The target is a beta/gamma crystallin-related protein from Prosthecobacter sp.

Target sequence: MKLHHTLLLTLFGLLTLASCSGHLPNTSPAYYNPNCYANIYEDSDLHGEVVQIQGPASFSSLKHLKGRDWDSMISSIQTGPGCWLVLYKDKDFKDTSMVIGPNTTTAKLGEMDDEVESIKVFDRLP

Starting minibinder sequence: QPEGEPVKLTADEVRRILAGRFREDPNAVYLVKRNKDGTSVVEDVTNGRSRRPSKAELERLIREGQ

Here is the predicted structure of the unmutated complex.
């Protein structure tokens, strides 16, 4: 008798972009979640330059994010399966914010388009 | 149909509203506008369509988000 093993490998693209970016706040190894990521896009409708940010993390300024100034440049976003993203209009998590849940494509940011200056990345409801 | 006056919410109330709303629809998107007095108002902008939740809906979401 022969048994066929169905190997279910659901390893999602762990091809992480460099994770050693300068001022990632207080991220702890005991609190690491590979499903907690988001792709941020320069243009709406998932066009233009894209970078992936990982959480749980806080970015009080986007001036130096993944080797570029992303301040007020984000126009569309995709969130991973374990990511709640909070976008803020001002640095230091101030002013208007937009809260986006997991597995969500936000092709247009509306009022927040080209306005985002800080971000919090949660792996649980914030 | 007139939209009601924005309901001013504390930070804790916003957190509970988000919890309640994401429980109903994990793909929800909320816009949270912070007032100078530290309170906030919220808009549901899921699927790119903006609506202001009613006071009754917000009160329900606060209860469910606890």
């Amino acid at each position: 008798m022969k048994l066929h093993h169905t190997l279910l490998l659901t390893l999602f693209g762990l091809l992480t972009l460099a994770s050693c970016s300068g001022h990632l706040p207080n991220t702890s190894p005991a609190y690491y979640n590979p499903n907690c990521y988001a792709n941020i896009y320069e243009d709406s409708d998932l066009h233009g330059e894209v970078v992936q940010i990982q959480g749980p993390a806080s970015f009080s300024s986007l001036k130096h994010l993944k080797g570029r100034d992303w301040d007020s440049m984000i126009s569309s976003i995709q969130t991973g399966p374990g990511c709640w993203l909070v976008l803020y209009k001002d640095k230091d998590f101030k002013d208007t914010s937009m809260v986006i849940g997991p597995n969500t494509t936000t092709a247009k940011l509306g009022e927040m388009d080209d306005e985002v200056e800080s971000i919090k990345v949660f792996d649980r409801l914030p | 149909q007139p939209e009601g006056e924005p309901v001013k919410l504390t930070a804790d109330e916003v957190r509970r509203i988000l919890a309640g709303r994401f429980r109903e629809d994990p793909n929800a998107v909320y816009l949270v506008k912070r007032n100078k007095d530290g309170t906030s108002v919220v808009e549901d902008v899921t699927n790119g369509r903006s609506r202001r939740p009613s006071k009754a809906e917000l009160e329900r979401l606060i209860r469910e988000g606890q």

Every structure and binding effect described here comes from computer prediction rather than measurement.

Q: Binder residue V29, on the first strand, rests against target M98 and I100. If the starting design, our first baseline, acquires V29A, which way would binding move?

A: Sharply downward, the prediction says, so the baseline stays. The variant cannot be placed reliably on the target. Alanine is probably too short to cover these two hydrophobic side chains.

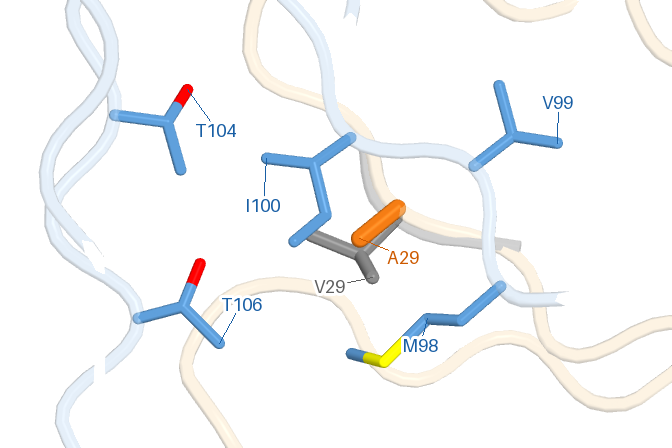
V29A is shown with the old side chain in gray, the new one in orange, and target residues, including M98 and I100, in blue. Here and below, any dashes link polar atoms that lie close in one sampled model; the text counts only contacts that most of the models share.

Q: On the same strand, binder L31 nestles among target T96, M98, E111 and M112. Does L31Y strengthen the binder's hold?

A: No, predicted binding gets much weaker, and no dependable arrangement of the complex emerges. A rigid, hydroxyl-tipped ring may not fit the space that leucine occupies.

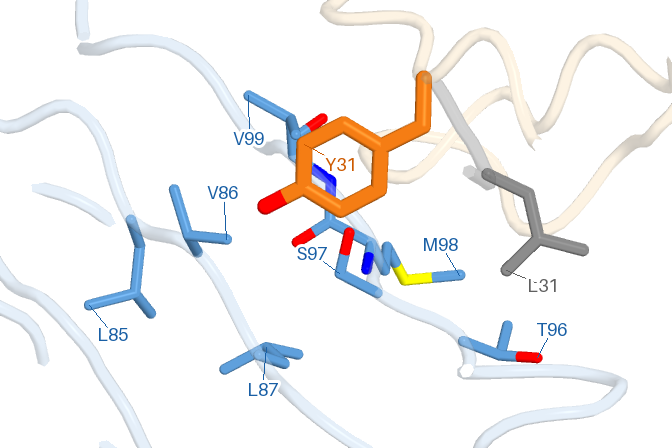
L31Y is laid onto the baseline pose, with target residues including T96, S97 and M98.

Q: F22, in the binder's first helix, contacts target W84, V99, I100, G101 and L125. Does F22L disrupt association?

A: Yes, association is predicted to suffer badly. Of those partners, L22 keeps only W84. Leucine is still hydrophobic, but it seems unable to span the patch as the broad phenyl ring does.

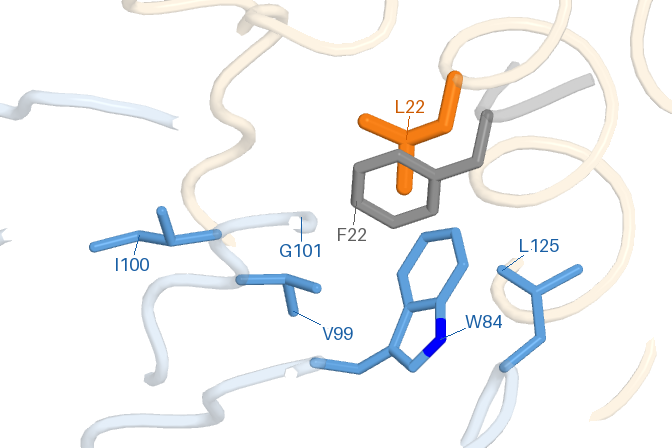
F22L appears beside target W84, V99, I100, G101 and L125.

Q: How does L31W, replacing the binder leucine that meets target T96, M98, E111 and M112, alter recognition?

A: Predicted recognition worsens greatly, leaving no trustworthy contacts to inspect. Tryptophan is larger even than tyrosine, which supports the idea that this site has little room for a ring.

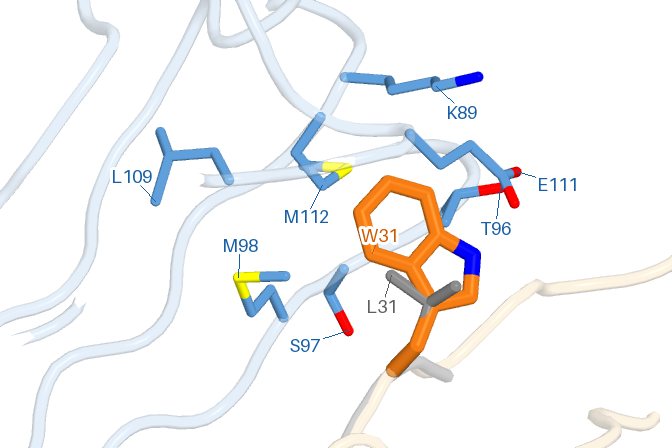
L31W is overlaid on the baseline pose near target T96, M98, E111 and M112.

Q: Binder V32, on the first strand, shares a backbone hydrogen bond with target S97. May I ask whether V32T reduces the binder's hold?

A: Yes, the predicted hold is greatly reduced, and the binder's placement becomes uncertain. Threonine has nearly valine's shape and the same backbone groups, so the likely cost lies in exchanging a methyl for a hydroxyl, which needs water or another hydrogen-bond partner.

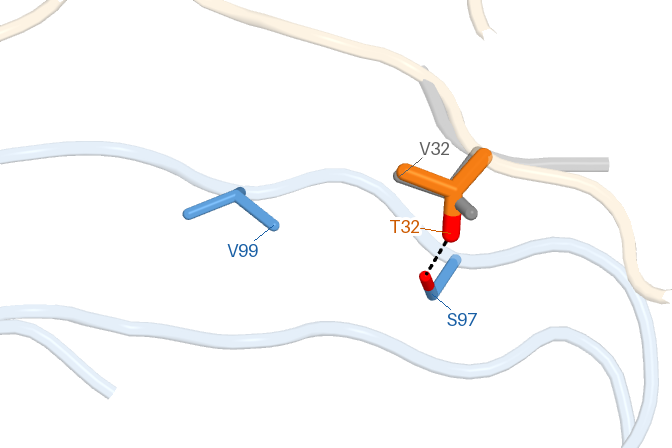
V32T is shown with target S97 and V99.

Q: Binder K33, further along that strand, forms a salt bridge with target E111. Suppose the baseline acquires K33E: where would binding go?

A: Downward, most likely. The model puts E33 close to target E111, so two negative charges now face each other. Turning attraction into repulsion plausibly explains the loss, especially as binder E43 already lies near the same glutamate.

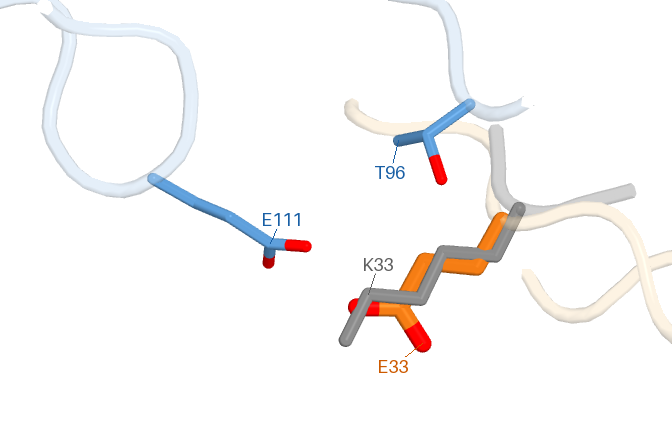
K33E is shown with target T96 and E111.

Q: Binder L18, in the first helix, leans on target V99. Does L18K strengthen binding?

A: No, binding is predicted to be far weaker, with no well-defined docking. A charged side chain is costly to shield from water, and the target's valine offers nothing to offset it, which may be why lysine fares poorly.

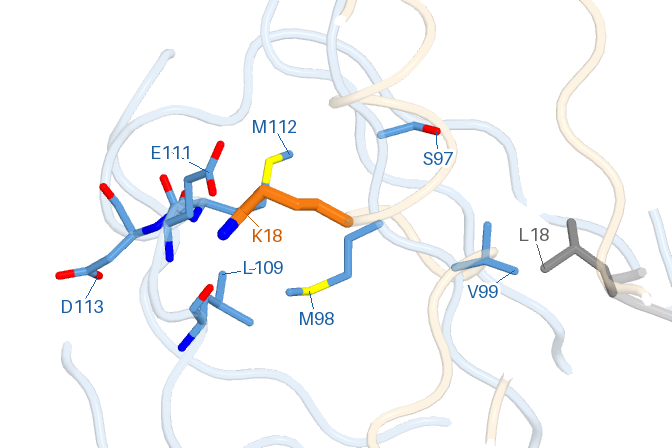
L18K is superimposed on the baseline pose, with target residues including S97, M98 and V99.

Q: Binder L31 lies against target T96, M98, E111 and M112. Does L31F disrupt association?

A: Yes, severely, according to the prediction, which again cannot settle on a pose. Phenylalanine lacks tyrosine's hydroxyl, so polarity alone cannot account for the losses here. Bulk and flat shape, common to all three aromatic replacements, are the likelier problem.

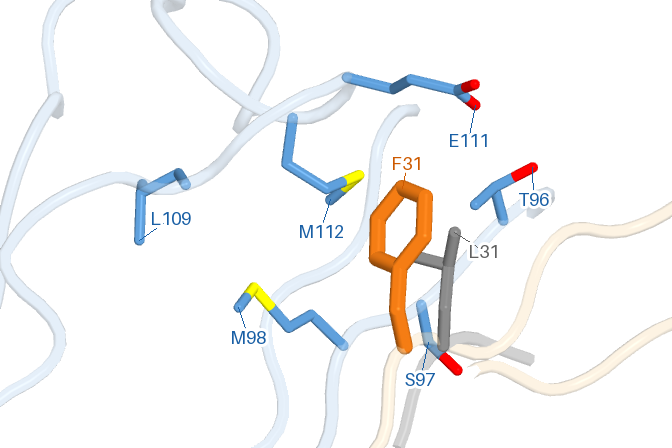
L31F appears among target T96, M98, L109, E111 and M112.

Q: N27, in a binder loop, hydrogen-bonds to target T104 and to the backbone of target P102 and N103. How does N27Y alter recognition?

A: Recognition worsens in the model. Y27 lies against target N103 and T104, but the hydrogen bonds are gone. Surface contact from a ring apparently does not repay the loss of a small amide's directed bonds.

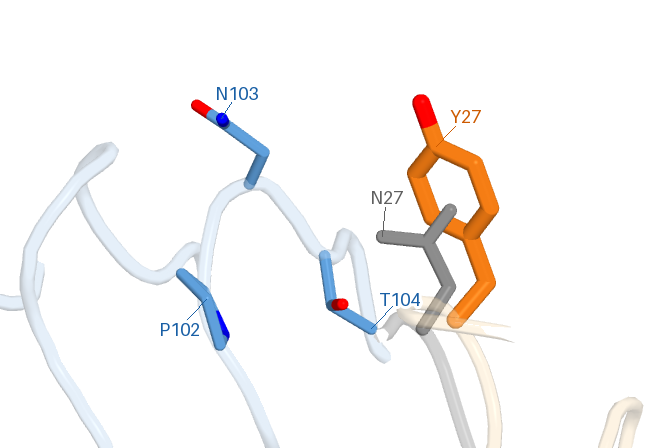
N27Y is shown beside target P102, N103 and T104.

Q: Binder V29 touches target M98 and I100. Would you mind telling me whether V29T loosens the hold?

A: It does: the predicted hold falls steeply, and no reliable complex is found. Threonine preserves valine's size and branching, so this step suggests that the position needs nonpolar character as well as the volume that alanine lacks.

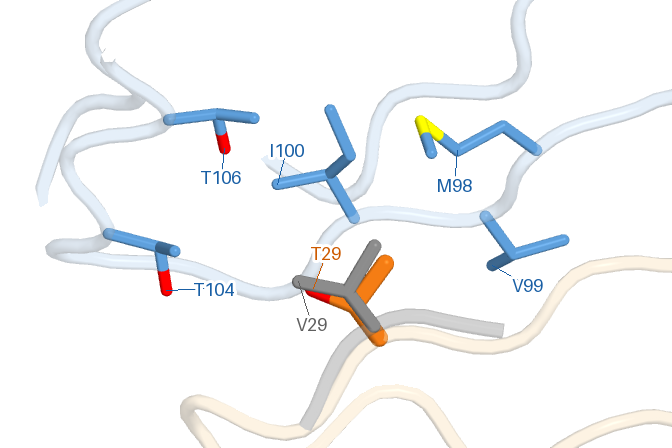
V29T is shown with target residues including M98, I100 and T106.

Q: Binder E13, in the first helix, has no consistent contact with the target. If the baseline gains E13Q, in which direction would binding move?

A: Far downward, by prediction, and the binder no longer has a clear position on the target. The mutation removes a negative charge with little change in size. The interface contacts do not explain this result.

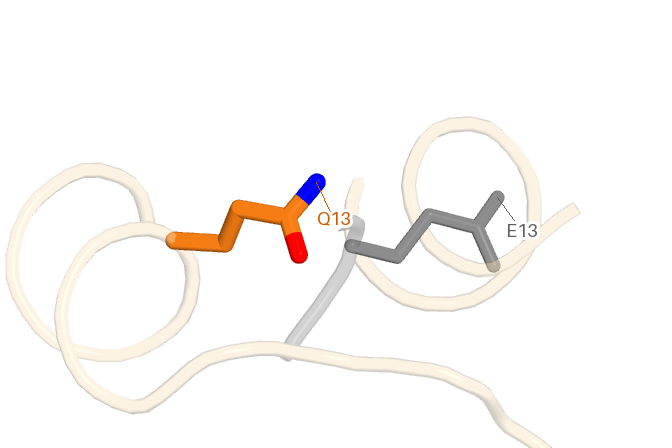
E13Q is laid onto the baseline pose, with no target residue near enough to draw.

Q: Does L18N, at the binder helix position that contacts target V99, strengthen the hold?

A: No, computed binding is much weaker, and the bound geometry is unresolved. Asparagine is shorter, polar and less suited to helices than leucine, so it could both give up the hydrophobic contact and unsettle the helix.

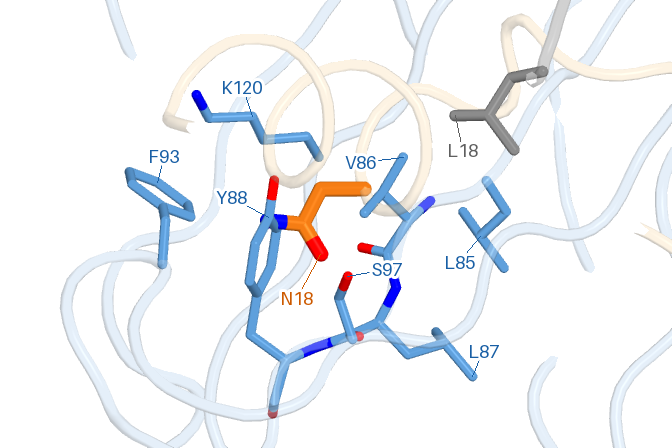
L18N is overlaid on the baseline pose, with target residues including V86, Y88 and S97.

Q: Binder A19, also in the first helix, only grazes target L125. Does A19F disrupt association?

A: Yes, association is predicted to weaken, even though F19 makes fuller contact with target L125. That contact does not explain the decline. Perhaps accommodating the ring strains its surroundings; either way, extra contact does not guarantee a better design.

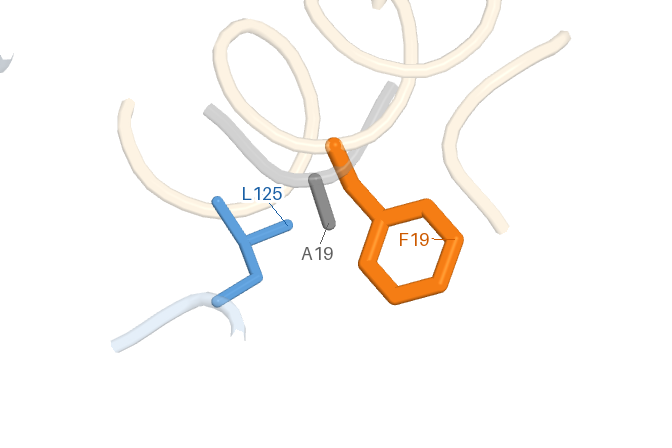
A19F is shown next to target L125.

Q: Binder Y30, on the first strand, pairs with target V99 through a backbone hydrogen bond. How does Y30R alter recognition?

A: Modelled recognition becomes far worse. The binder shifts, and R30 merely brushes target V50 and V51 instead of bonding to V99. Binder F22 also loses target I100 and L125, while binder N27 loses its bond to target T104. A long, charged side chain may disturb the strand pairing that positions these other residues.

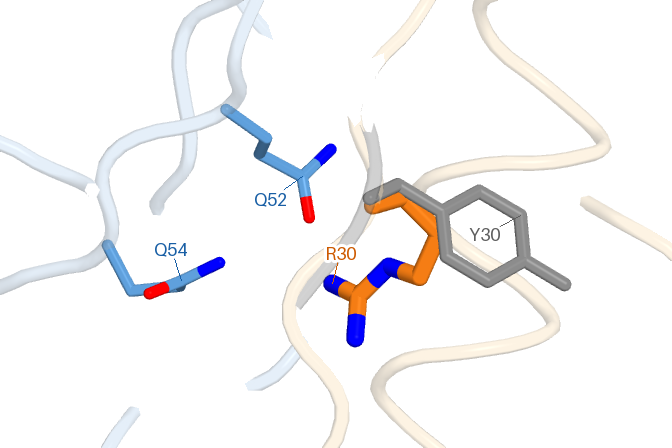
Y30R is shown with the baseline binder laid onto the new pose, near target Q52 and Q54.

Q: Binder F22 spans target W84, V99, I100, G101 and L125. If I may ask, does F22M reduce the hold?

A: Yes, the predicted hold is reduced, though less drastically than with leucine. M22 retains target W84 and V99. Methionine's longer, flexible chain probably reaches more of the patch than leucine can, while still falling short of the ring.

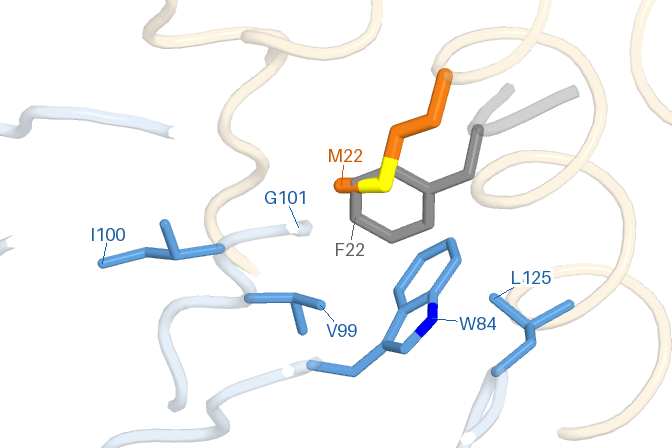
F22M appears with target W84, V99, I100, G101 and L125.

Q: The backbone of binder Y30 bonds to that of target V99. Were the baseline to acquire Y30I, which way would binding move?

A: Upward, most likely, and Y30I is carried forward in the new baseline. I30 makes the same backbone bond in the model, so the contacts alone do not explain the gain. Isoleucine is hydrophobic and branches at its beta carbon, which suits strands, and it may steady this one in its pairing shape.

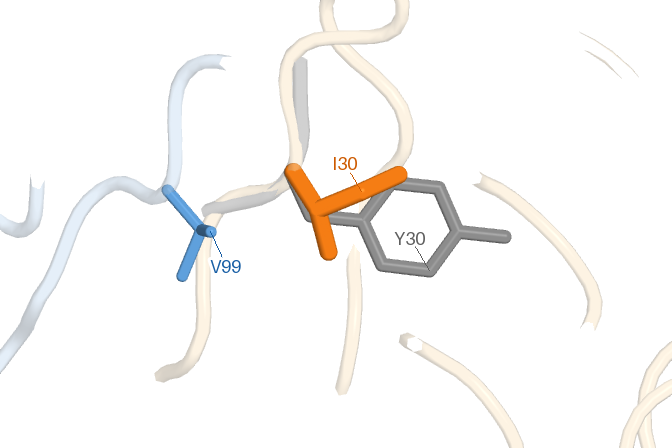
Y30I is shown beside target V99.

Q: In the baseline carrying I30, binder F22 still meets target W84, V99, I100, G101 and L125. Does F22I strengthen binding?

A: No, binding is expected to be much weaker, so F22 stays. I22 reaches only target W84 and L125, and the backbone hydrogen bond between binder A28 and target G101 disappears. Isoleucine probably leaves part of the patch uncovered, and its beta branching is less at home in a helix.

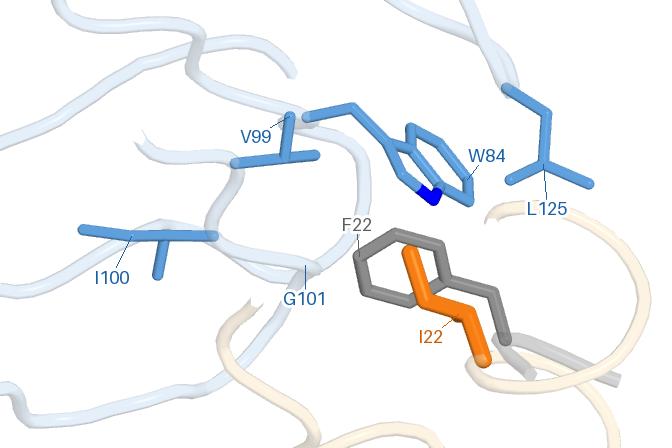
F22I is drawn with target W84, V99, I100, G101 and L125.

Q: Binder L18 sits against target V99. Does L18F disrupt association?

A: Yes, the predicted disruption is large, and the model offers no convincing placement. Since phenylalanine is nonpolar, hydrophobicity seems insufficient here. Together with the lysine and asparagine steps, this points to a need for leucine's size and shape too.

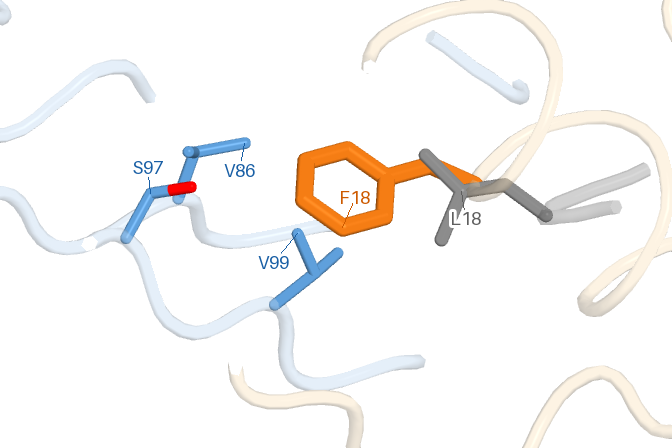
L18F is shown with target V86, S97 and V99.

Q: Binder V32 is linked to target S97 by a backbone hydrogen bond. How does V32I alter recognition?

A: Predicted recognition improves, and V32I joins Y30I in the baseline. I32 keeps the bond to target S97, with no new partner to account for the gain. Isoleucine preserves the nonpolar character that threonine gives up, and its extra carbon may improve local packing.

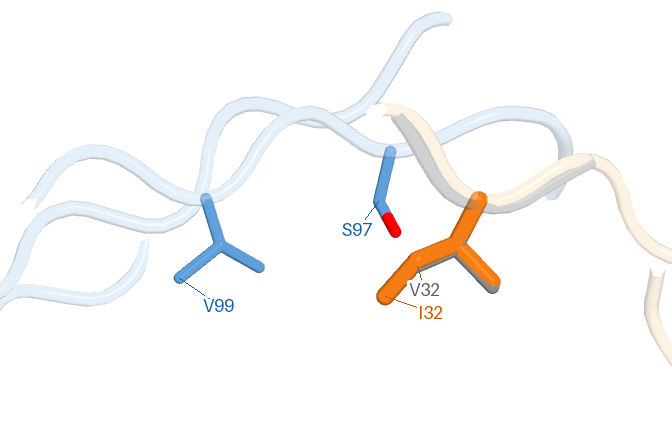
V32I is shown beside target S97 and V99.

The best design overall carries Y30I+V32I and is predicted to bind far better than the starting design, with a confidently modelled interface.

Final sequence: QPEGEPVKLTADEVRRILAGRFREDPNAVILIKRNKDGTSVVEDVTNGRSRRPSKAELERLIREGQ

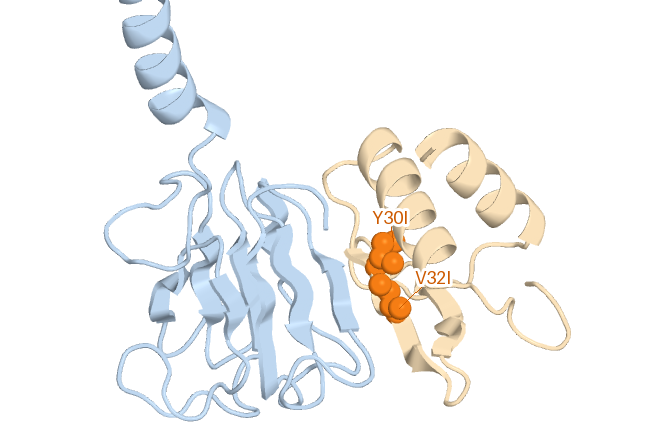
The whole final complex is shown with the target in pale blue, the binder in pale orange and the Y30I+V32I side chains as orange spheres.

For this target, the predictions favor a binder strand that pairs backbone to backbone with target S97 and V99. Binder positions 30 and 32 supply those bonds, and isoleucine is the best residue tried at each. Alternating with them, binder V29 and L31 cover the surface around target M98 with moderately sized aliphatic side chains. From the helix, the favored residues are leucine at 18, against target V99, and phenylalanine at 22, across target V99, I100, G101 and L125. Polar groups belong where they have partners: the amide of binder N27 beside target P102, N103 and T104, and the positive charge of binder K33 beside target E111.

The predictions argue against aromatic rings at binder positions 18, 19, 27 and 31, aliphatic or methionine substitutes for F22, and a smaller residue at 29. They also disfavor lysine or asparagine at 18, threonine at 29 or 32, arginine at 30, and a negative charge at 33. Finally, they favor keeping binder E13, since even a residue without a steady target contact can be costly to change.